The binder covered a largely basic surface on the bulb-type lectin domain of comitin, from Dictyostelium discoideum, where lysines and arginines from strands and loops surround a small hydrophobic patch.

Target sequence: MELLRQGEHLHSTSRSTLESKCRKYKLIMQNDGNLVLYIGSLKSQSDEYCLWSSASCGKGHGPYRLSMQEDGNLVIYDSRNSAIWASGTMGHGVRGHYSMKLRSSGQIVVYDKYKQILYSSKP

The starting binder, an antibody Fv: VH: QITLKESGPTLVKPTQTLTLTCTFSGFSLDDDDIGVSWIRQPPGKALEWLASIYWDDITGYNPSLKSRLTVTKDTSKNQVVLTMTNMDPVDTATYYCARIEDNYFDYWGQGTLVTVSS VL: DIQMTQSPSSLSTSVGDRVTITCRASQDIKNFLAWYQQKPGKAPKLLIYDADVLQSGVASRFSGSGSGTDFTFTISSLQPEDVATYFCQQLDSGSATFGQGTKLEIK

Folding the sequences together gives this model.
């Protein structure tokens, strides 16, 4: 599954991963609070294969969840519901069907209802 | 195994309405974050995007042609239909349908030449 | 609307030469640009997406670079089968625009 729809979550303890359609890229909501994009197998979770991260390792208290919210923001919450990272897209674009996708180019993207790109992990 | 094929009339008269059907296989418009677009190319000229339709019925239209275009889909038949009103000789072109992946067109039909002439 | 301007409009060069084609967007499109090859009488074929990612099955002599408004497409060593017209393209909010194309010939 390469898509996180509005109202869906990844949990650091279960259903923690997305995989690109090409199967080369994995996005993992980790137990250390970091959201990390890897190239290769999910069993190869090392710094050498890290392409991008939220840089939120060690923030807050686990377990963690990544939420694709109705307001258009993509947010990592800790166990106390404190936000430790966000895409910064609250209120951007047109409401109704926000989504986050792990693209086969090895980047994460947040879309609004009309497929307007609100966020990209690549500049 | 992904294929798209355009079908419809190859000759229409000025002022008539053109209806083209894109029939595709190897994917479904109801299962994925996928769309289909119509794109035309006049002989020897650049590609011009016409319309798009996505799995969730979101549509887009070229602003300069919007009043003349309608795109619809029938997911049970794996078809997308373009209707273009008030055809004119300048609309003579090869018409393609193509699959939208993210923000690019990864698979294209062969195209069908539509000639608009008296 | 986002306009895509390609340069040059045509190019004639020798087998084995390096070919460079540029595309400029009228506004920032980040890295969301694609390149296509079109041979006479055929549909376009996707070569590169997201500015620099090679589509599966495309030869490694093709490459892309750029971000923002300025993008470059390169053939590292021209082959006879590369004679075609090349297009850049962007798509945002379901609305797509194409460059005018660059006709590539072998002299």
């Amino acid at each position: 599954m390469e898509l996180l729809r509005q109202g869906e979550h990844l949990h650091s303890t279960s259903r923690s991963t997305l995989e690109s359609k090409c199967r080369k890229y994995k996005l993992i909501m980790q137990n250390d609070g970091n959201l990390v994009l890897y190239i290769g197998s999910l069993k190869s979770q090392s710094d050498e294969y890290c392409l991008w991260s939220s840089a939120s390792c060690g923030k807050g208290h686990g377990p963690y969840r990544l939420s694709m919210q109705e307001d258009g923001n993509l947010v990592i919450y800790d166990s106390r519901n404190s936000a430790i990272w966000a895409s910064g897209t609250m209120g951007h674009g047109v409401r109704g069907h926000y989504s986050m996708k792990l693209r086969s180019s090895g980047q994460i993207v947040v879309y609004d209802k009309y497929k307007q790109i609100l966020y990209s992990s690549k500049p | 195994q992904i294929t798209l094929k355009e079908s419809g009339p190859t000759l229409v008269k000025p002022t008539q309405t053109l209806t083209l059907t894109c029939t595709f296989s190897g994917f479904s418009l109801d299962d994925d974050d996928i769309g289909v677009s119509w794109i035309r190319q006049p002989p020897g000229k650049a590609l011009e995007w016409l319309a798009s339709i996505y799995w969730d019925d979101i549509t887009g239209y070229n602003p300069s042609l919007k009043s003349r275009l309608t795109v619809t889909k029938d997911t049970s038949k794996n078809q997308v239909v373009l209707t273009m009103t008030n055809m004119d000789p300048v609309d003579t072109a090869t018409y393609y349908c193509a699959r939208i992946e993210d923000n690019y067109f990864d698979y294209w039909g062969q195209g069908t030449l539509v000639t608009v002439s008296s | 609307d986002i306009q895509m301007t390609q340069s040059p409009s045509s190019l004639s060069t020798s087998v084995g030469d390096r070919v460079t084609i540029t595309c400029r967007a009228s506004q920032d499109i980040k890295n969301f640009l694609a390149w296509y090859q079109q041979k006479p009488g055929k549909a376009p074929k996707l070569l590169i997406y997201d500015a620099d990612v090679l589509q599966s099955g495309v030869a490694s002599r093709f490459s892309g670079s750029g971000s923002g408004t300025d993008f470059t497409f390169t053939i590292s060593s021209l082959q006879p089968e590369d004679v075609a017209t090349y297009f850049c393209q962007q798509l945002d909010s379901g609305s797509a625009t194409f460059g005018q194309g660059t006709k590539l010939e072998i002299k």

All structures and binding effects described here were computed, and none was measured. Numbering is sequential along each chain. Binder residues carry the label VH or VL, and unlabelled residues belong to the target.

Trial 1 applied VH p.Ile58Tyr + VH p.Glu101Thr + VH p.Asn103Glu to the starting design, the initial baseline. VH Ile58 in CDR-H2 had rested against Lys113 and Tyr114. In CDR-H3, VH Glu101 had formed salt bridges with Lys21 and Lys101, and VH Asn103 had hydrogen-bonded to Arg103. The modelled interaction got weaker, and the edits were dropped. The tyrosine lay against Tyr114 and Lys115, and VH Glu103 engaged Arg103 and Tyr111, but the threonine found no steady partner. Losing the bridges to the lysine pair, along with others to Lys115 and Arg103, may have outweighed the additions.

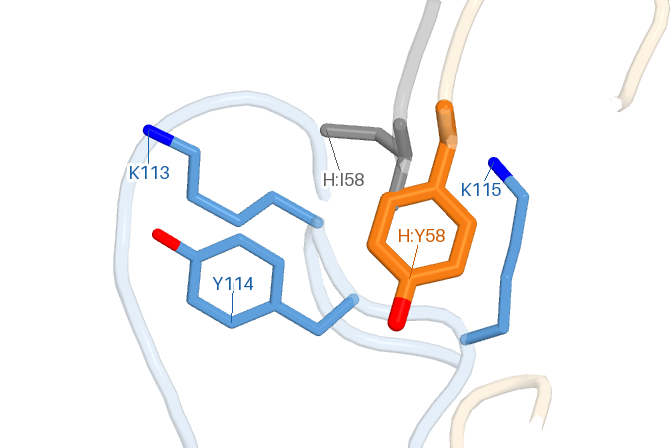
VH p.Ile58Tyr, with the old side chain gray, the new one orange, and target residues Lys113, Tyr114 and Lys115 blue. In every panel, a dashed line is a polar contact in that particular model; only those that persist from model to model count as bonds in the text.

Trial 2 combined VH p.Tyr54Asp + VH p.Glu101Trp + VL p.Phe32Leu. Besides the lysine-bridging glutamate, it replaced a CDR-H2 tyrosine that leaned on Lys115 and a CDR-L1 phenylalanine seated among Arg103, Gln107, Val109, Ile117 and Ser120. The result was a predicted loss, so the baseline stood. The aspartate only grazed Lys115, the tryptophan met Lys21 and Ser104 without pairing charges, and the leucine reached Ile117 alone. Poorer coverage of the hydrophobic patch and the missing salt bridges were both plausible causes.

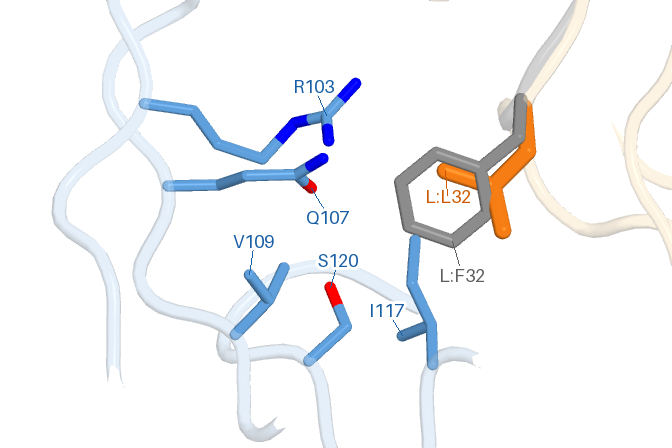
VL p.Phe32Leu among Arg103, Gln107, Val109, Ile117 and Ser120.

Trial 3 made the single edit VH p.Thr59Lys, at a CDR-H2 position with no lasting target contact. Predicted binding stayed about level, and the edit was not kept. The lysine also had no partner, which probably explained the indifference, although CDR-L3 picked up contacts with Gln116 and Ile117.

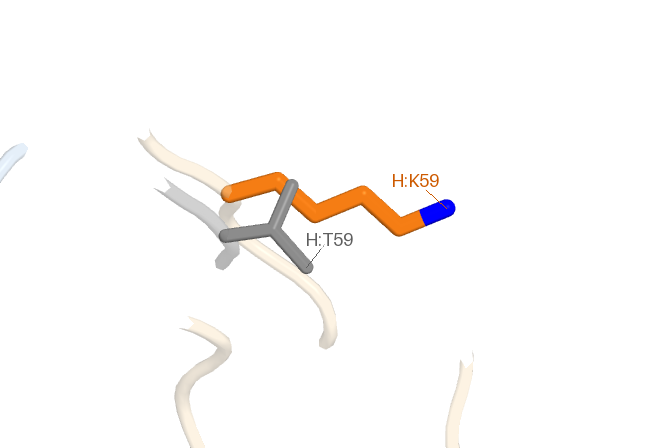
VH p.Thr59Lys, with no target residue near enough to be drawn.

Trial 4 introduced VH p.Tyr54Leu + VH p.Ile58Phe + VL p.Asp92Tyr. The two VH residues had lined the loop from Lys113 to Lys115, while VL Asp92 in CDR-L3 had brushed Gln116 and Ile117. There was no clear predicted gain or loss, and the baseline remained. The leucine still covered Lys115, the phenylalanine met His97 and Lys113, and VL Tyr92 lay against Ile117 with a hydrogen bond between their backbones. These contacts may have been offset in CDR-H3, which gave up polar links to Lys101 and Arg103.

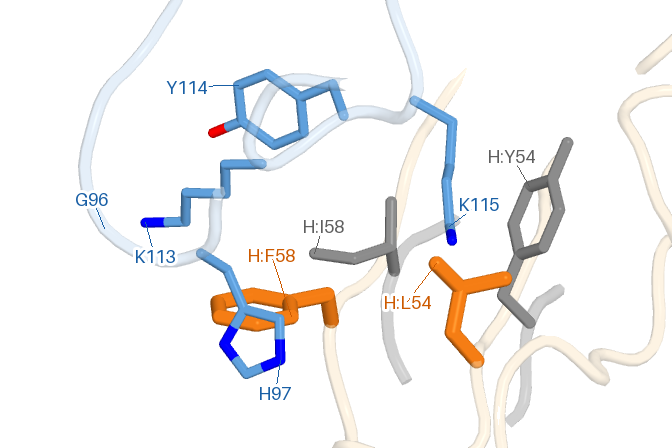
VH p.Ile58Phe + VH p.Tyr54Leu near His97, Lys113, Tyr114 and Lys115.

Trial 5 tested VL p.Ser93Leu, where the CDR-L3 serine had skimmed Tyr114, Lys115 and Gln116. The variant was probably inferior by the score and was set aside. The leucine settled against Gln116, and VL Tyr49 against Ser104, so the contacts offered no evident reason for a loss.

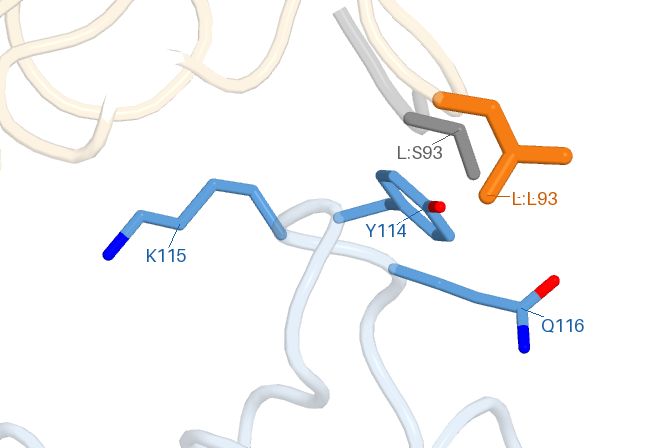
VL p.Ser93Leu beside Tyr114, Lys115 and Gln116.

Trial 6 joined VH p.Asp56Leu + VL p.Asn31Gly + VL p.Asp92Lys. VH Asp56 in CDR-H2 had lacked a steady partner, VL Asn31 in CDR-L1 had hydrogen-bonded to Gln107, and VL Asp92 had sat at the edge of Gln116 and Ile117. The set was predicted to boost binding and became the baseline. VL Lys92 bonded backbone to backbone with Ile117, the leucine just reached His97, and the glycine made no stable contact. VH Asp32 and VH Ile58 also engaged His97, while links to Lys115 and Arg103 lapsed. Shedding two poorly paired carboxylates may have lowered the cost of displacing water, but no edit could be credited alone, and the same backbone bond had appeared in trial 4 without a gain.

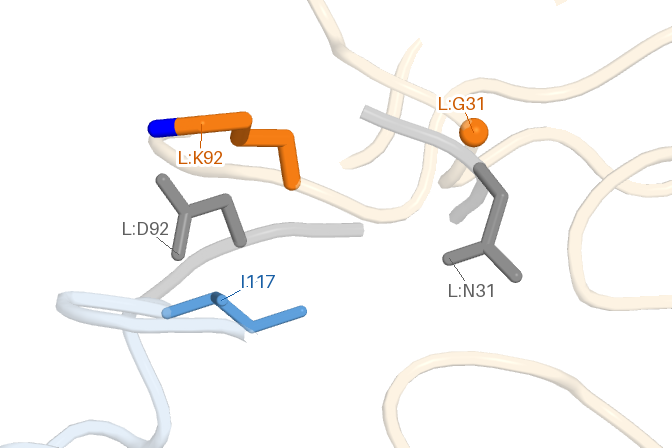
VL p.Asp92Lys + VL p.Asn31Gly with Ile117, the old binder superimposed on the new pose.

Trial 7 brought in VH p.Ile58Phe + VH p.Thr59Asn + VL p.Lys30Ser. The isoleucine had touched His97, Lys113 and Tyr114, the threonine had grazed Tyr114, and the CDR-L1 lysine had rested on Pro123. A slight predicted gain followed, and all three edits were carried forward. Both VH positions kept their partners, the serine scarcely reached Pro123, and VH Leu56 closed against His97. An aromatic ring may have fitted better between the target's histidine and tyrosine, though its effect was not isolated.

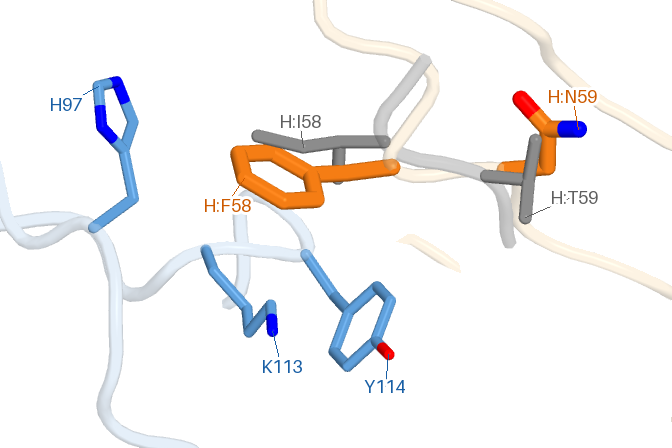
VH p.Ile58Phe + VH p.Thr59Asn alongside His97, Lys113 and Tyr114.

Trial 8 comprised VH p.Phe58Ile + VL p.Val53Ile + VL p.Lys92Tyr. The phenylalanine had spanned His97, Lys113 and Tyr114, the CDR-L2 valine had touched Ser105, and the lysine had held the backbone of Ile117. This combination was predicted to diminish binding and was discarded. Both isoleucines retained their predecessors' partners, while the tyrosine lay on Ile117 without the backbone bond. That lapse, with looser packing at Lys21 and Lys101, may have mattered, but tyrosine had supported the bond in trial 4 and could not simply be blamed.

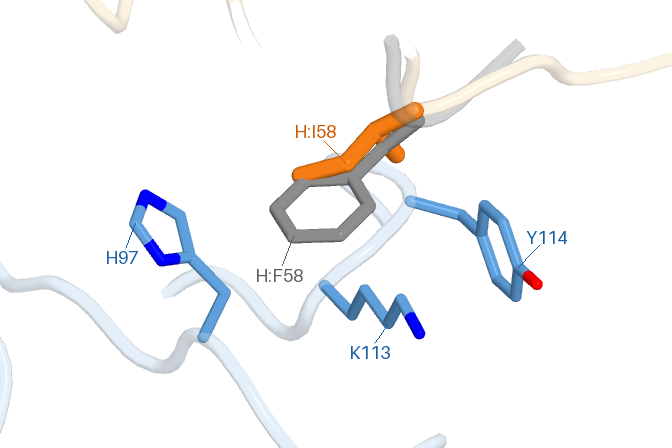
VH p.Phe58Ile facing His97, Lys113 and Tyr114.

Trial 9, VH p.Asn59Lys, changed a residue in glancing contact with Tyr114. The modelled interaction was about as strong as before, and asparagine stayed. The lysine came no further into the interface, suggesting again that this position mattered little.

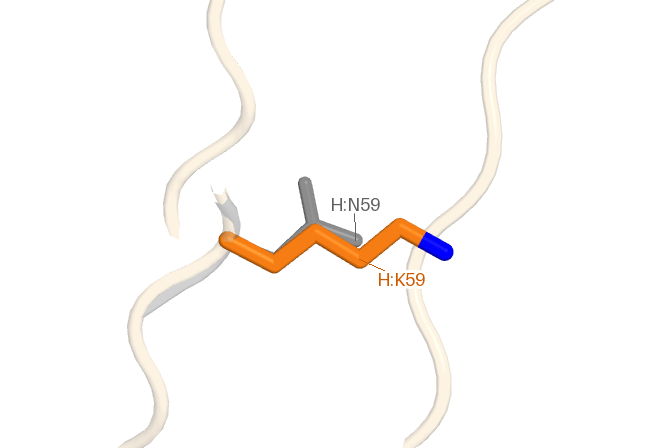
VH p.Asn59Lys, with no target residue within drawing range.

Trial 10 grouped VH p.Trp55Tyr + VL p.Ser93Leu + VL p.Gly94Ser. The CDR-H2 tryptophan had made no steady contact, and the two CDR-L3 residues had lightly touched the loop around Lys115 and Gln116. By the score, the variant roughly tied with the baseline, which was retained. The tyrosine remained unengaged, the leucine brushed Gln116 and the new serine pressed against it. VH Asp33 traded its bridge to Lys21 for one to Lys115 as CDR-H3 lost some packing, so the changes may have cancelled.

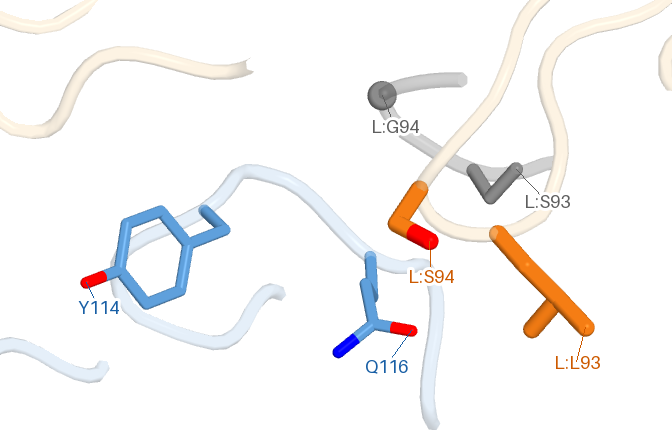
VL p.Gly94Ser + VL p.Ser93Leu next to Tyr114 and Gln116.

Trial 11 examined VH p.Asp32Trp in CDR-H1. The aspartate had paired with Arg5 and hydrogen-bonded to His97 and, through its own backbone, to Lys115. Predicted binding hardly moved, and the edit was not adopted. The tryptophan kept the backbone bond and spread over Arg5, Gln6, His97 and Ser99, its broader packing apparently making up for the lost polar contacts.

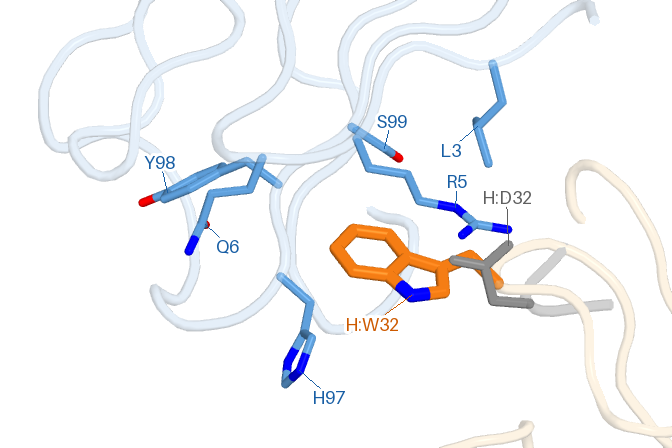
VH p.Asp32Trp with nearby target residues, including Arg5, Gln6, His97 and Ser99.

Trial 12 assembled VH p.Phe58Tyr + VH p.Asn59Thr + VL p.Gly94Ser. The ring had lain against His97, Lys113 and Tyr114, while the other two residues had skimmed the Tyr114 loop. The prediction was essentially unchanged, and the baseline held. The tyrosine kept His97 and Lys113, the threonine stayed marginal, and VL Ser94 hydrogen-bonded to Gln116 and the Tyr114 backbone. Contacts lost elsewhere with Lys21 and His97 may have balanced the new bonds.

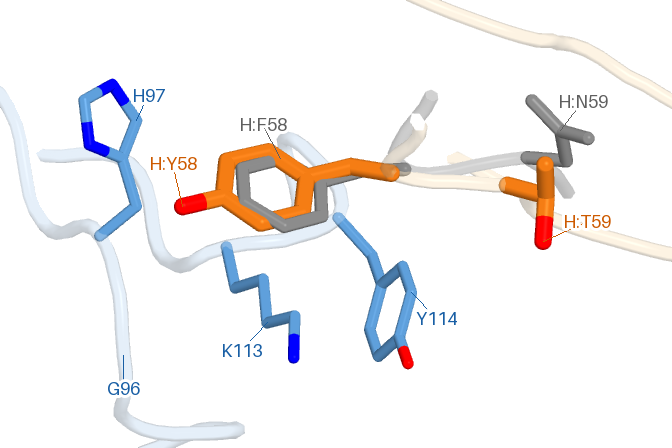
VH p.Phe58Tyr + VH p.Asn59Thr beside Gly96, His97, Lys113 and Tyr114.

Trial 13 made VH p.Tyr54Asn + VH p.Glu101Trp + VL p.Phe32Met, replacing the respective partners of Lys115, the Lys21 and Lys101 pair, and the patch around Val109 and Ile117. The modelled interaction weakened, and none of the edits was kept. The asparagine lost hold of the target, the tryptophan touched only Lys21, and the methionine only Ile117. As in trial 2, the likely cost lay in lost charge pairing and aromatic packing, whose shares could not be separated.

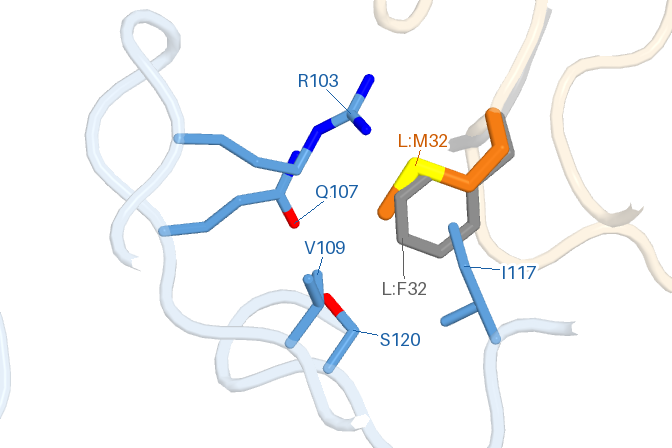
VL p.Phe32Met amid Arg103, Gln107, Val109, Ile117 and Ser120.

Trial 14 applied VH p.Asp102Ala in CDR-H3. The aspartate had bridged to Lys101 and Arg103, hydrogen-bonded to Tyr111, and held Arg103 through its own backbone. The edit was predicted to boost binding slightly and entered the baseline. Alanine kept only the backbone bond, while VL Lys92 added a hydrogen bond to the Ile117 backbone. The lost contacts did not explain a gain; perhaps the carboxylate had cost more to desolvate than its pairings returned.

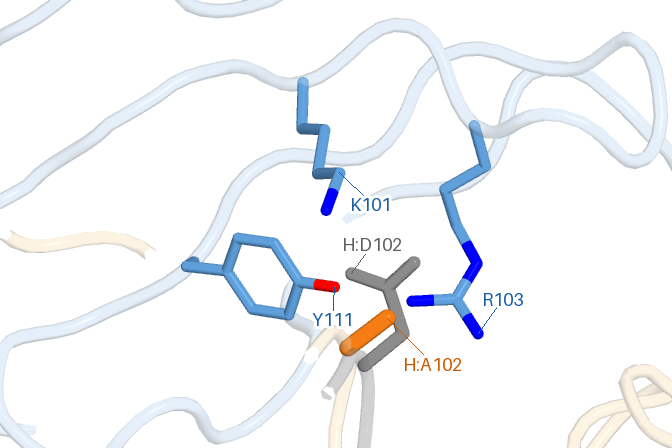
VH p.Asp102Ala opposite Lys101, Arg103 and Tyr111.

The best design carried the edits of trials 6, 7 and 14 and showed a large predicted gain over the start.

Its sequence: VH: QITLKESGPTLVKPTQTLTLTCTFSGFSLDDDDIGVSWIRQPPGKALEWLASIYWLDFNGYNPSLKSRLTVTKDTSKNQVVLTMTNMDPVDTATYYCARIEANYFDYWGQGTLVTVSS VL: DIQMTQSPSSLSTSVGDRVTITCRASQDISGFLAWYQQKPGKAPKLLIYDADVLQSGVASRFSGSGSGTDFTFTISSLQPEDVATYFCQQLKSGSATFGQGTKLEIK

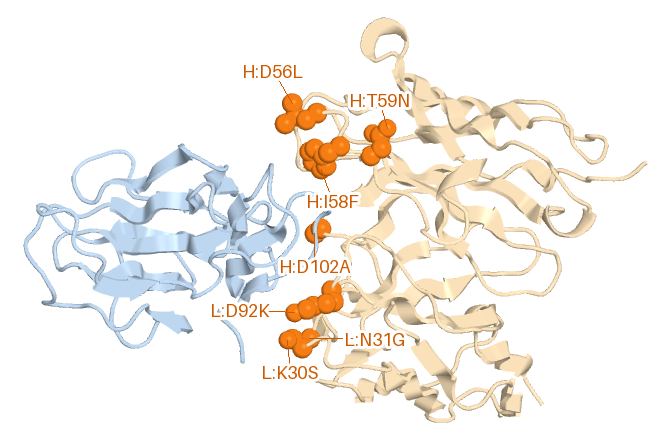
The whole final complex, with the target pale blue, the binder pale orange, and side chains that differ from the start as orange spheres.

For this target, the predictions favored an aromatic anchor flanked by well-placed acids. VL Phe32 covered the Val109 and Ile117 patch, VH Glu101 paired with Lys21 and Lys101, VL Asp50 with Arg103, and the CDR-H1 aspartates with Arg5 and Lys101. The preferred designs also had a bulky residue at VH 54 against Lys115, an aromatic ring at VH 58 against His97 and Lys113, and lysine at VL 92 bonding to the Ile117 backbone, although these preferences came from combined edits. Alanine was slightly preferred to aspartate at VH 102, so an acid was not needed at every position facing a basic residue. VH 59 was tolerant, and VH 32 accepted tryptophan. The predictions argued against combinations that removed the VH 101 acid or swapped the VL 32 ring for an aliphatic chain, and more tentatively against leucine at VL 93.